The target was the large subunit of ribonucleoside-diphosphate reductase from a flowering plant, possibly a single domain of it: MTANHPDYAILVARIVVLNLHKNTRKSFSETIKEMYGHYNERSGQKASLVADDVYEIIMKNAACLDSEIIYDRDFDYDYFGFKTLERSYLLKMSGKVVERPQHMLMRVAVGIHKDDIDSALRTYHMMSQRWFTHASPTLFNVGTPRPQPHGVGSLVKAMVE

The starting design was a 63-residue minibinder: MSEYLEQLKREARKSGKRGLRRVERLEESDMDPAEKERRINKIYGAIIITFLELGFLEAKLNA

This is the structural model for those sequences.
């Protein structure tokens, strides 16, 4: 078999996803809790990676949200798509990736729908069954305290123009 | 084929603009604030999903 055989490309993609899983927590709610408690020791300021309202909603609904995540969907990415996602979109603490792709998608879904959990779950499942290499980086920051543009409404207006 | 995709994008933009006009009317209404927010967020979510599906289709056609 040659080095460019399609089976090798599939194997390499699986290996990088398995390595991410080895180095991250499985539990979505525990991951969000760790990210929310993040603290910048140099500045002495809280450096939470999760918006306050999104955190509260996730903690209130942790059992439901945790149970709905389908981690096997992380293996639907090809190698280059996964590396782009890991490099550019998955949230990091101290230079280390702390999110899985499914964690990110659930965070975004809650960030859109807030406490409308049924709608958040529907949106999560629609997003997680498709791979979006061309999606705006702004979408994947929904649910964080770093707004750019300002909120979901601004994101939607940009999409329709 | 590319003409078909561009037609779908134009229809999605028109549908999205109708959705944004519905958001404006909701914002102007005297509806309960919590219910207003839920309805606005559902409209936003539907628009986001529509454009993500178009991006997925575009990527498949260009593969």
């Amino acid at each position: 078999m040659t080095a460019n055989h399609p089976d090798y490309a599939i194997l390499v993609a699986r290996i990088v996803v398995l390595n991410l899983h080895k180095n991250t927590r499985k539990s979505f709610s525990e991951t969000i809790k760790e990210m929310y408690g993040h603290y910048n020791e140099r500045s002495g300021q809280k450096a939470s990676l999760v918006a306050d309202d999104v955190y509260e909603i996730i903690m209130k609904n942790a059992a439901c949200l945790d149970s709905e995540i389908i981690y096997d969907r992380d293996f639907d990415y090809d190698y280059f798509g996964f590396k782009t996602l890991e490099r550019s979109y998955l949230l990091k603490m101290s230079g280390k990736v702390v999110e899985r792709p499914q964690h990110m998608l659930m965070r975004v879904a809650v960030g859109i729908h807030k406490d409308d959990i049924d709608s958040a779950l529907r949106t999560y499942h629609m997003m997680s069954q498709r791979w979006f290499t061309h999606a705006s980086p702004t979408l994947f920051n929904v649910g964080t305290p770093r707004p750019q543009p300002h909120g979901v409404g601004s994101l939607v207006k940009a999409m329709v123009e | 084929m590319s003409e078909y995709l561009e037609q779908l994008k134009r229809e999605a933009r028109k549908s999205g603009k109708r959705g944004l006009r519905r958001v404006e009317r909701l914002e102007e209404s005297d509806m309960d604030p919590a219910e207003k927010e839920r309805r606005i967020n559902k409209i936003y979510g539907a628009i986001i999903i529509t454009f993500l599906e178009l991006g997925f289709l575009e990527a498949k056609l260009n593969a």

The site was largely helical and nonpolar, running from V152, V156, M159 and V160 past I112 to M126, M127 and F132, with charged residues such as R122 and R130 nearby. The binder's second helix made most of the contacts, while its first helix reached V160. Residues numbered above 63 belong to the target, and the others to the binder unless stated. All structures and binding changes were computed, and none was checked by experiment. Each mutant was built from and compared with the baseline, the best design up to that point.

The first mutant was Y44E/L52F/E53Y. Y44 had rested on V152, G153 and V156, L52 had touched M127, F132 and L139, and E53 had formed a salt bridge with R130. Predicted affinity fell sharply, and no reliable bound structure emerged. A carboxylate on a nonpolar patch, crowding at 52 and the loss of an ion pair were all plausible causes.

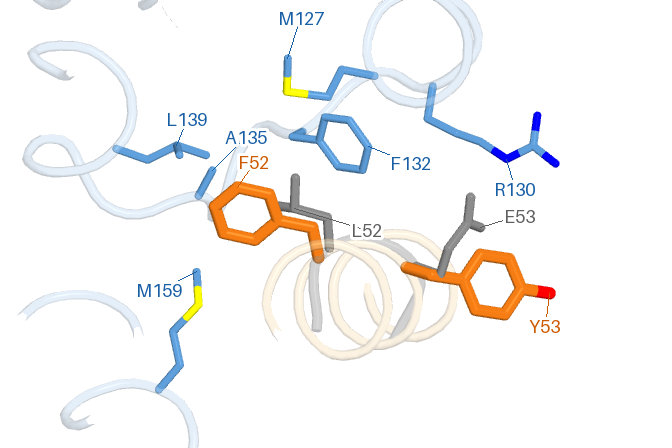
L52F and E53Y near target M127, R130 and F132, with old side chains gray, new ones orange and target residues blue. Dashes in these pictures mark polar contacts in a single prediction; the description keeps to bonds found in a majority of the models.

In N41L/I48F, the outgoing asparagine had hydrogen-bonded to the backbone of I112, and the isoleucine had nestled among I112, L139, V156 and M159. The modelled interaction became much weaker, with no trustworthy placement of the binder. Leucine's side chain cannot form that hydrogen bond, and a rigid ring may have fitted poorly in the space around I48.

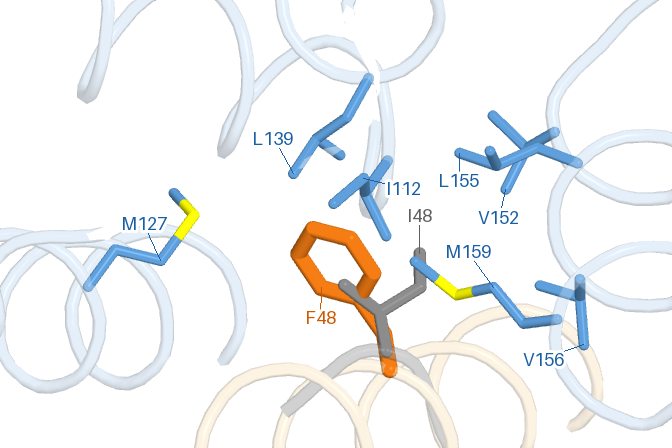
I48F among target I112, L139, V156 and M159.

Y44F/I49L removed the hydroxyl from the ring lying on V152, G153 and V156, and reshaped a side chain that had touched M126. Predicted binding was about the same, and the baseline stood. F44 kept the tyrosine's partners, while L49 lay against H113, R122 and T123. The hydroxyl therefore appeared dispensable.

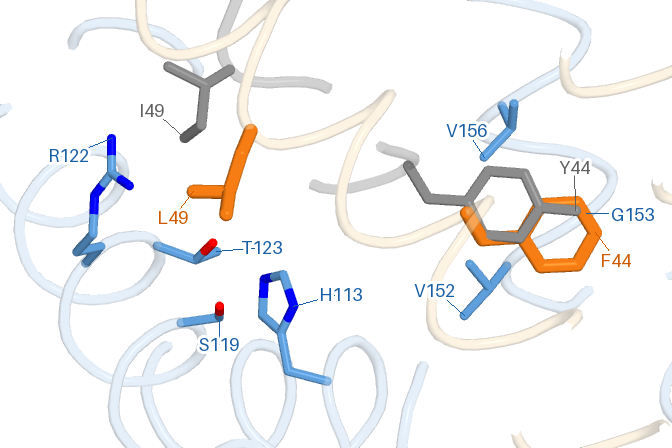
Y44F by target V152, G153 and V156, and I49L by H113, R122 and T123.

Next came A46D/F56V. A46 had no consistent partner, and F56 had leaned on R130. The pair was predicted to improve binding and became the baseline. D46 still made no lasting contact, but V56 met M126. I49 gained H113 and L52 gained T123, although R38 and N41 lost contacts. The smaller residue at 56 may have let the helix settle differently, but neither swap was tested alone.

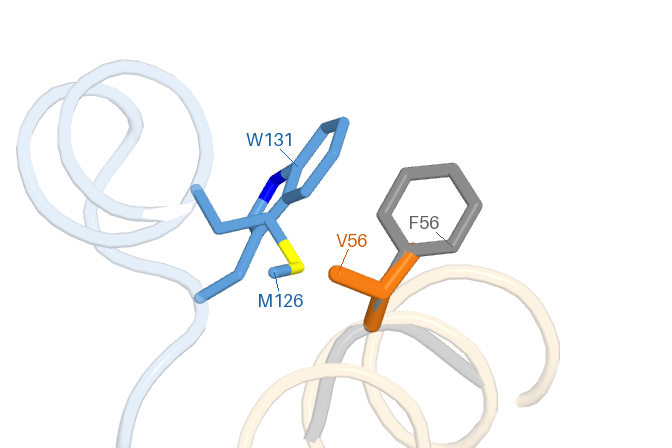
F56V beside target M126 and W131.

K17A/L52A/A59K shortened K17, which touched V160, and L52, now against T123, M126 and M127, while adding a charge at a position without regular contacts. Predicted binding was far weaker, and the complex could not be modelled with confidence. Alanine at 52 probably left a hollow in the nonpolar interface, though the other swaps may have contributed.

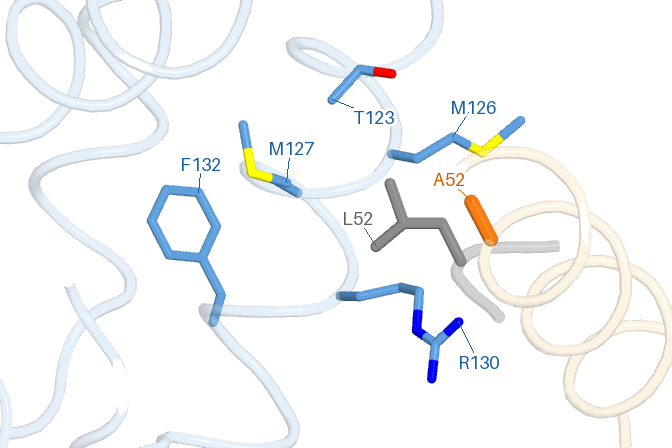
L52A facing target T123, M126 and M127.

In R13M/E37Y/E58Q, R13 had lain against V160, E37 had sat near the like charge of the target's D53, and E58 had no stable partner. Predicted affinity fell. Yet M13 retained V160, Y37 hydrogen-bonded to the target's D53 and K114, and Q58 stayed clear of the interface. These contacts did not account for the decline.

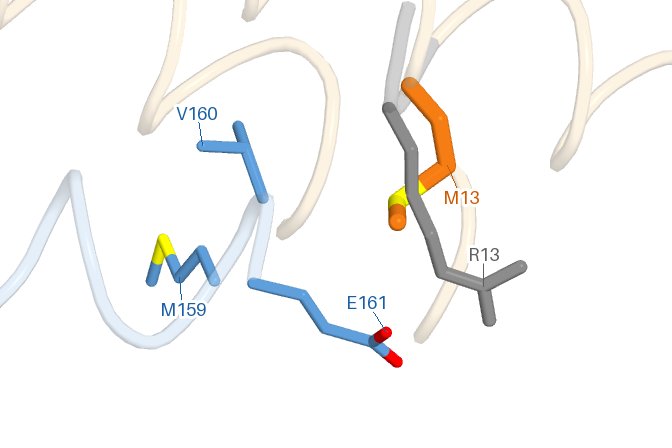
R13M near target M159, V160 and E161.

I48H/V56I replaced the isoleucine contacting I112, V156 and M159 and enlarged the valine on M126. The swaps were predicted to diminish binding greatly, and no dependable binding mode was found. The polar imidazole was the likelier culprit, since burying it among hydrocarbon groups can leave its nitrogens without hydrogen-bond partners.

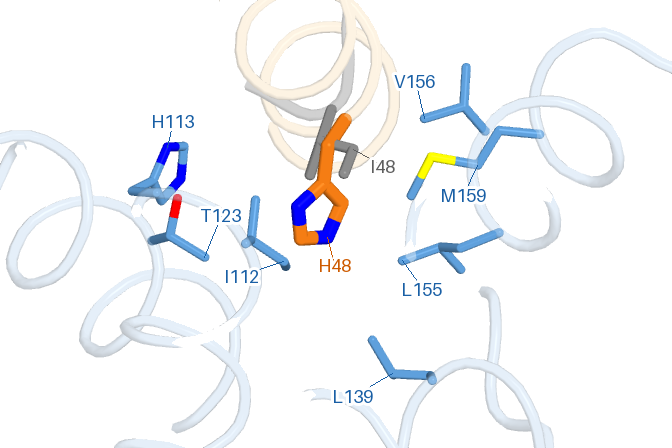
I48H among target I112, L155, V156 and M159.

R13H/I47V shortened two residues that had touched V160 and V156, respectively. The modelled interaction got weaker. Both replacements kept those partners, and L20 even gained V160, so the cause was unclear. Smaller side chains may simply have covered the two valines less fully.

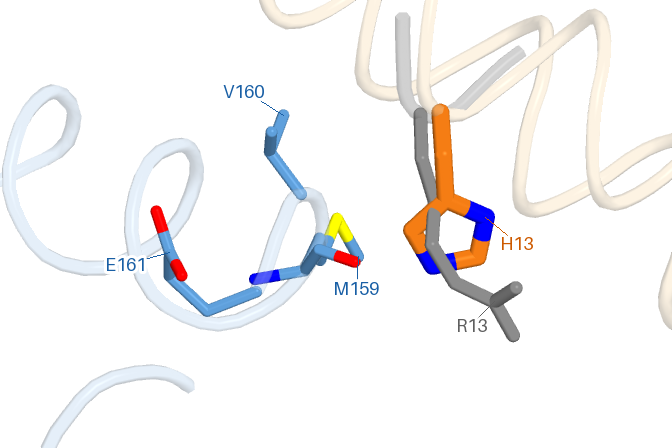
R13H near target M159, V160 and E161.

F51Y/E53L added a hydroxyl to the ring on M159 and V160 and removed a glutamate that, in this baseline, paired with R122 and touched M126. Predicted affinity dropped steeply. Y51 held its contacts, but L53 found no steady partner, I48 lost M159, and the binder's K42 came near the like-charged R122. Losing the glutamate may have worsened the local charge balance, although a cost from the hydroxyl could not be excluded.

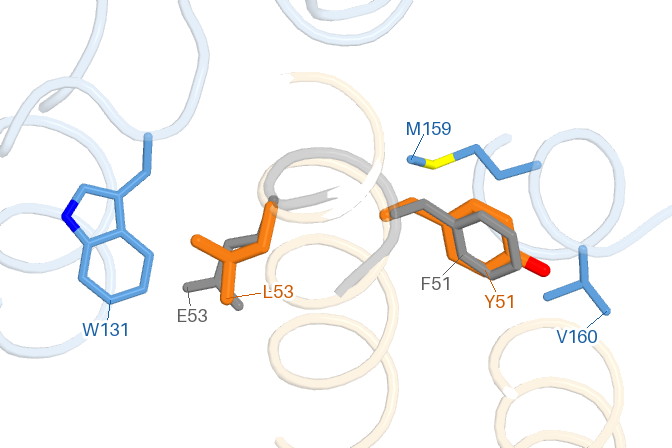
F51Y and E53L, with target W131, M159 and V160.

L52V/E53Q trimmed the leucine on T123, M126 and M127 and neutralized the same glutamate. This combination was predicted to impair binding. V52 touched F132 in place of the leucine's partners, Q53 lay on R130 without a salt bridge, and V56 left M126. Valine probably reached less well into this nonpolar patch, and the amide could not supply an ion pair.

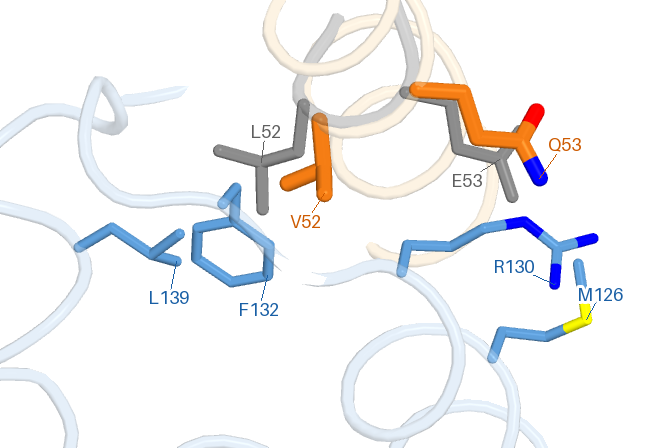
L52V and E53Q near target M126, R130 and F132.

G45T/I48M/V56W altered a glycine that grazed I112 and H113, the isoleucine on I112, V156 and M159, and the valine on M126. Predicted binding was much weaker, and the binder's position became uncertain. Threonine or tryptophan may have demanded more room than was available, while flexible methionine may have packed less snugly than isoleucine.

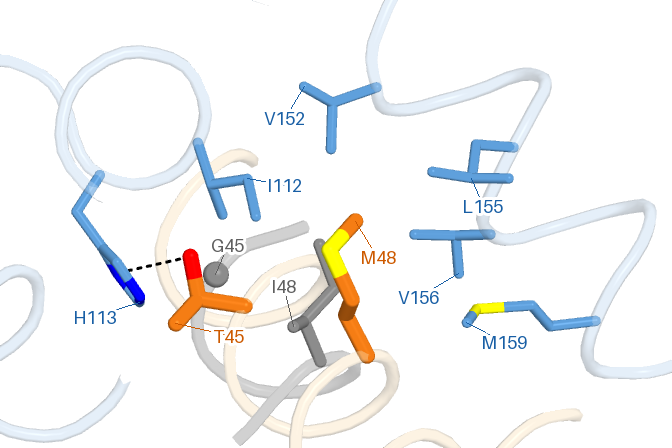
G45T and I48M by target I112, H113, V156 and M159.

In K17R/N41T/G55D, K17 had touched V160, N41 now only brushed I112 and K114, and G55 had no regular contact. Predicted affinity rose, and this mutant became the baseline. R17 stayed on V160 and added a hydrogen bond to its backbone, T41 settled against H113 and K114, and D55 reached F132. Each swap added contact around the edge of the nonpolar core, so any of them could have helped.

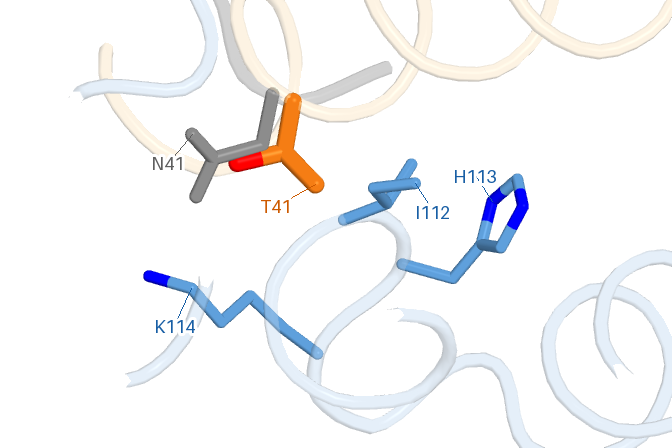
N41T beside target I112, H113 and K114.

R13K/V56K put lysine in place of both the arginine on V160 and the valine, which now contacted M126 and W131. The modelled interaction weakened greatly. K13 kept V160 and gained a hydrogen bond to the backbone of E161, whereas K56 only skimmed R130, and L52 and D55 both lost F132. The likelier problem was at 56, where nonpolar packing gave way to a positive charge near an arginine.

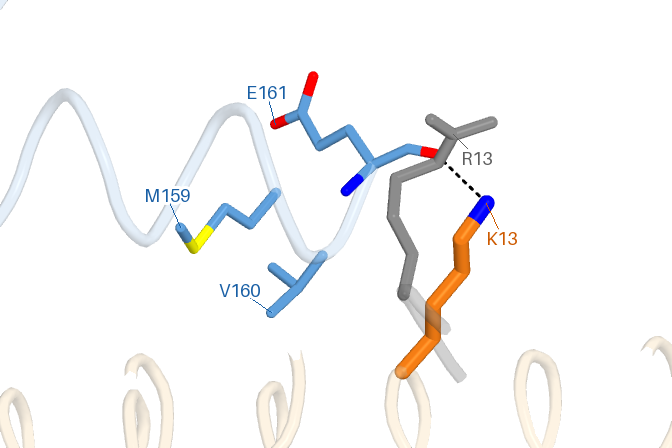
R13K near target M159, V160 and E161.

Y44H/E53L exchanged the ring on V152, G153 and V156 and the glutamate, whose remaining contact was M126. Predicted binding was far weaker. The binder shifted, H44 lost G153, and L53 again lacked a stable partner. The smaller, more polar ring may have covered its patch poorly. E53L had now appeared in two large declines, though this time with no salt bridge to lose.

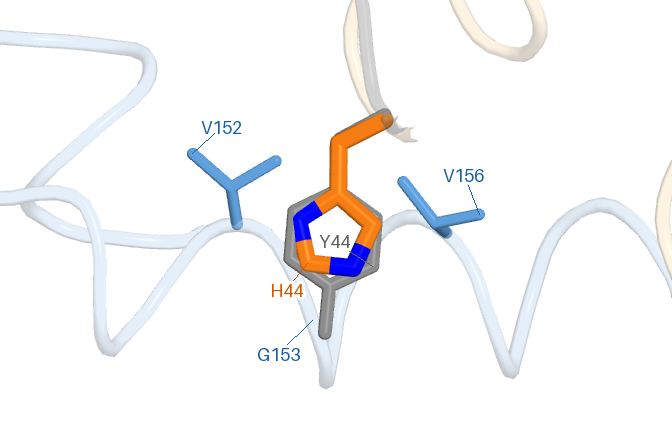
Y44H over target V152, G153 and V156.

Y44Q/I49V/V56Y changed that same tyrosine, the isoleucine on H113 and M126, and the valine on M126 and W131. Predicted affinity went down. Q44 missed G153, V49 made only glancing contacts, and Y56 lay on R130, as the original phenylalanine had. Poorer nonpolar packing at all three positions was a reasonable explanation.

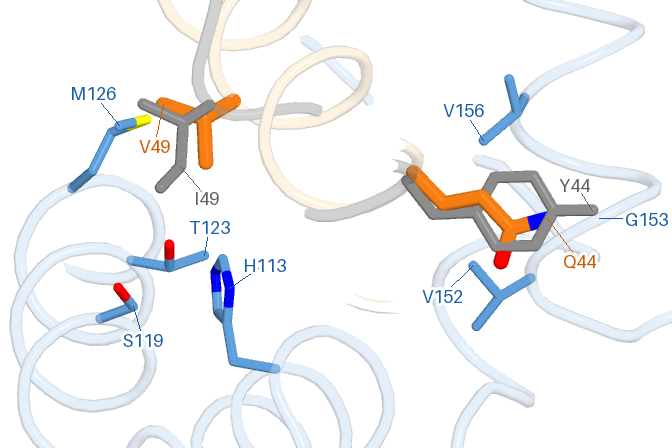
Y44Q by target V152 and V156, and I49V by H113, T123 and M126.

F51W/V56E enlarged the ring on M159 and V160 and put a charge in place of the valine on M126 and W131. The pair was predicted to diminish binding. W51 kept only M159, and E56 scarcely reached M126 and R130. A new salt bridge between D55 and R130 apparently did not repay the lost packing.

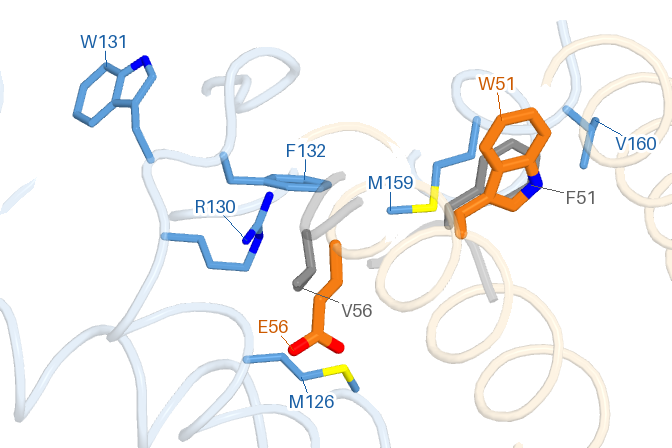
F51W by target M159 and V160, and V56E by M126, R130 and W131.

The best design overall carried K17R/N41T/A46D/G55D/F56V. Its predicted binding was far stronger than that of the starting design, and its interface was modelled with confidence: MSEYLEQLKREARKSGRRGLRRVERLEESDMDPAEKERRITKIYGDIIITFLELDVLEAKLNA

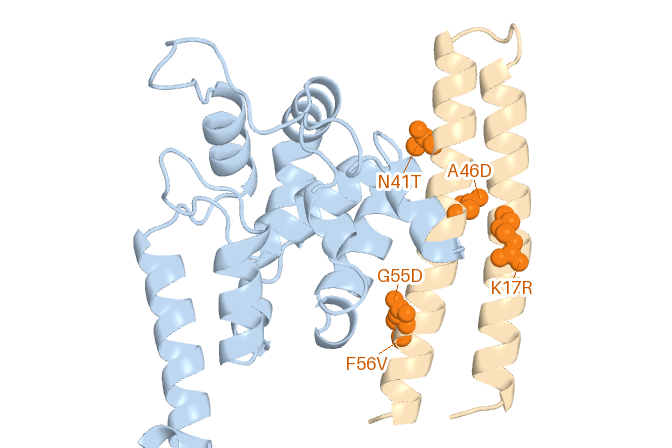
The whole final complex, with the target pale blue, the binder pale orange and side chains that differ from the start as orange spheres.

The predictions favored a closely fitted nonpolar face on the binder's second helix, although every mutant combined swaps, so single-position preferences remain inferences. The face called for tyrosine or phenylalanine at 44 over V152, G153 and V156, isoleucine at 48 among I112, L155, V156 and M159, phenylalanine at 51 on M159 and V160, and leucine at 52 against T123, M126, M127 and F132. Isoleucine suited 47 and 49, with leucine tolerated at 49, and compact valine suited 56 beside M126 and W131.

Around this core, the predictions favored arginines at 13 and 17 near V160, threonine at 41 by H113 and K114, glutamate at 53 and aspartate at 55. They argued against polar replacements at 44 or 48, resizing the side chains at 48, 51 or 52, and bulk or charge at 56. Extra hydrogen bonds or salt bridges did not rescue predicted binding in mutants that also gave up nonpolar packing.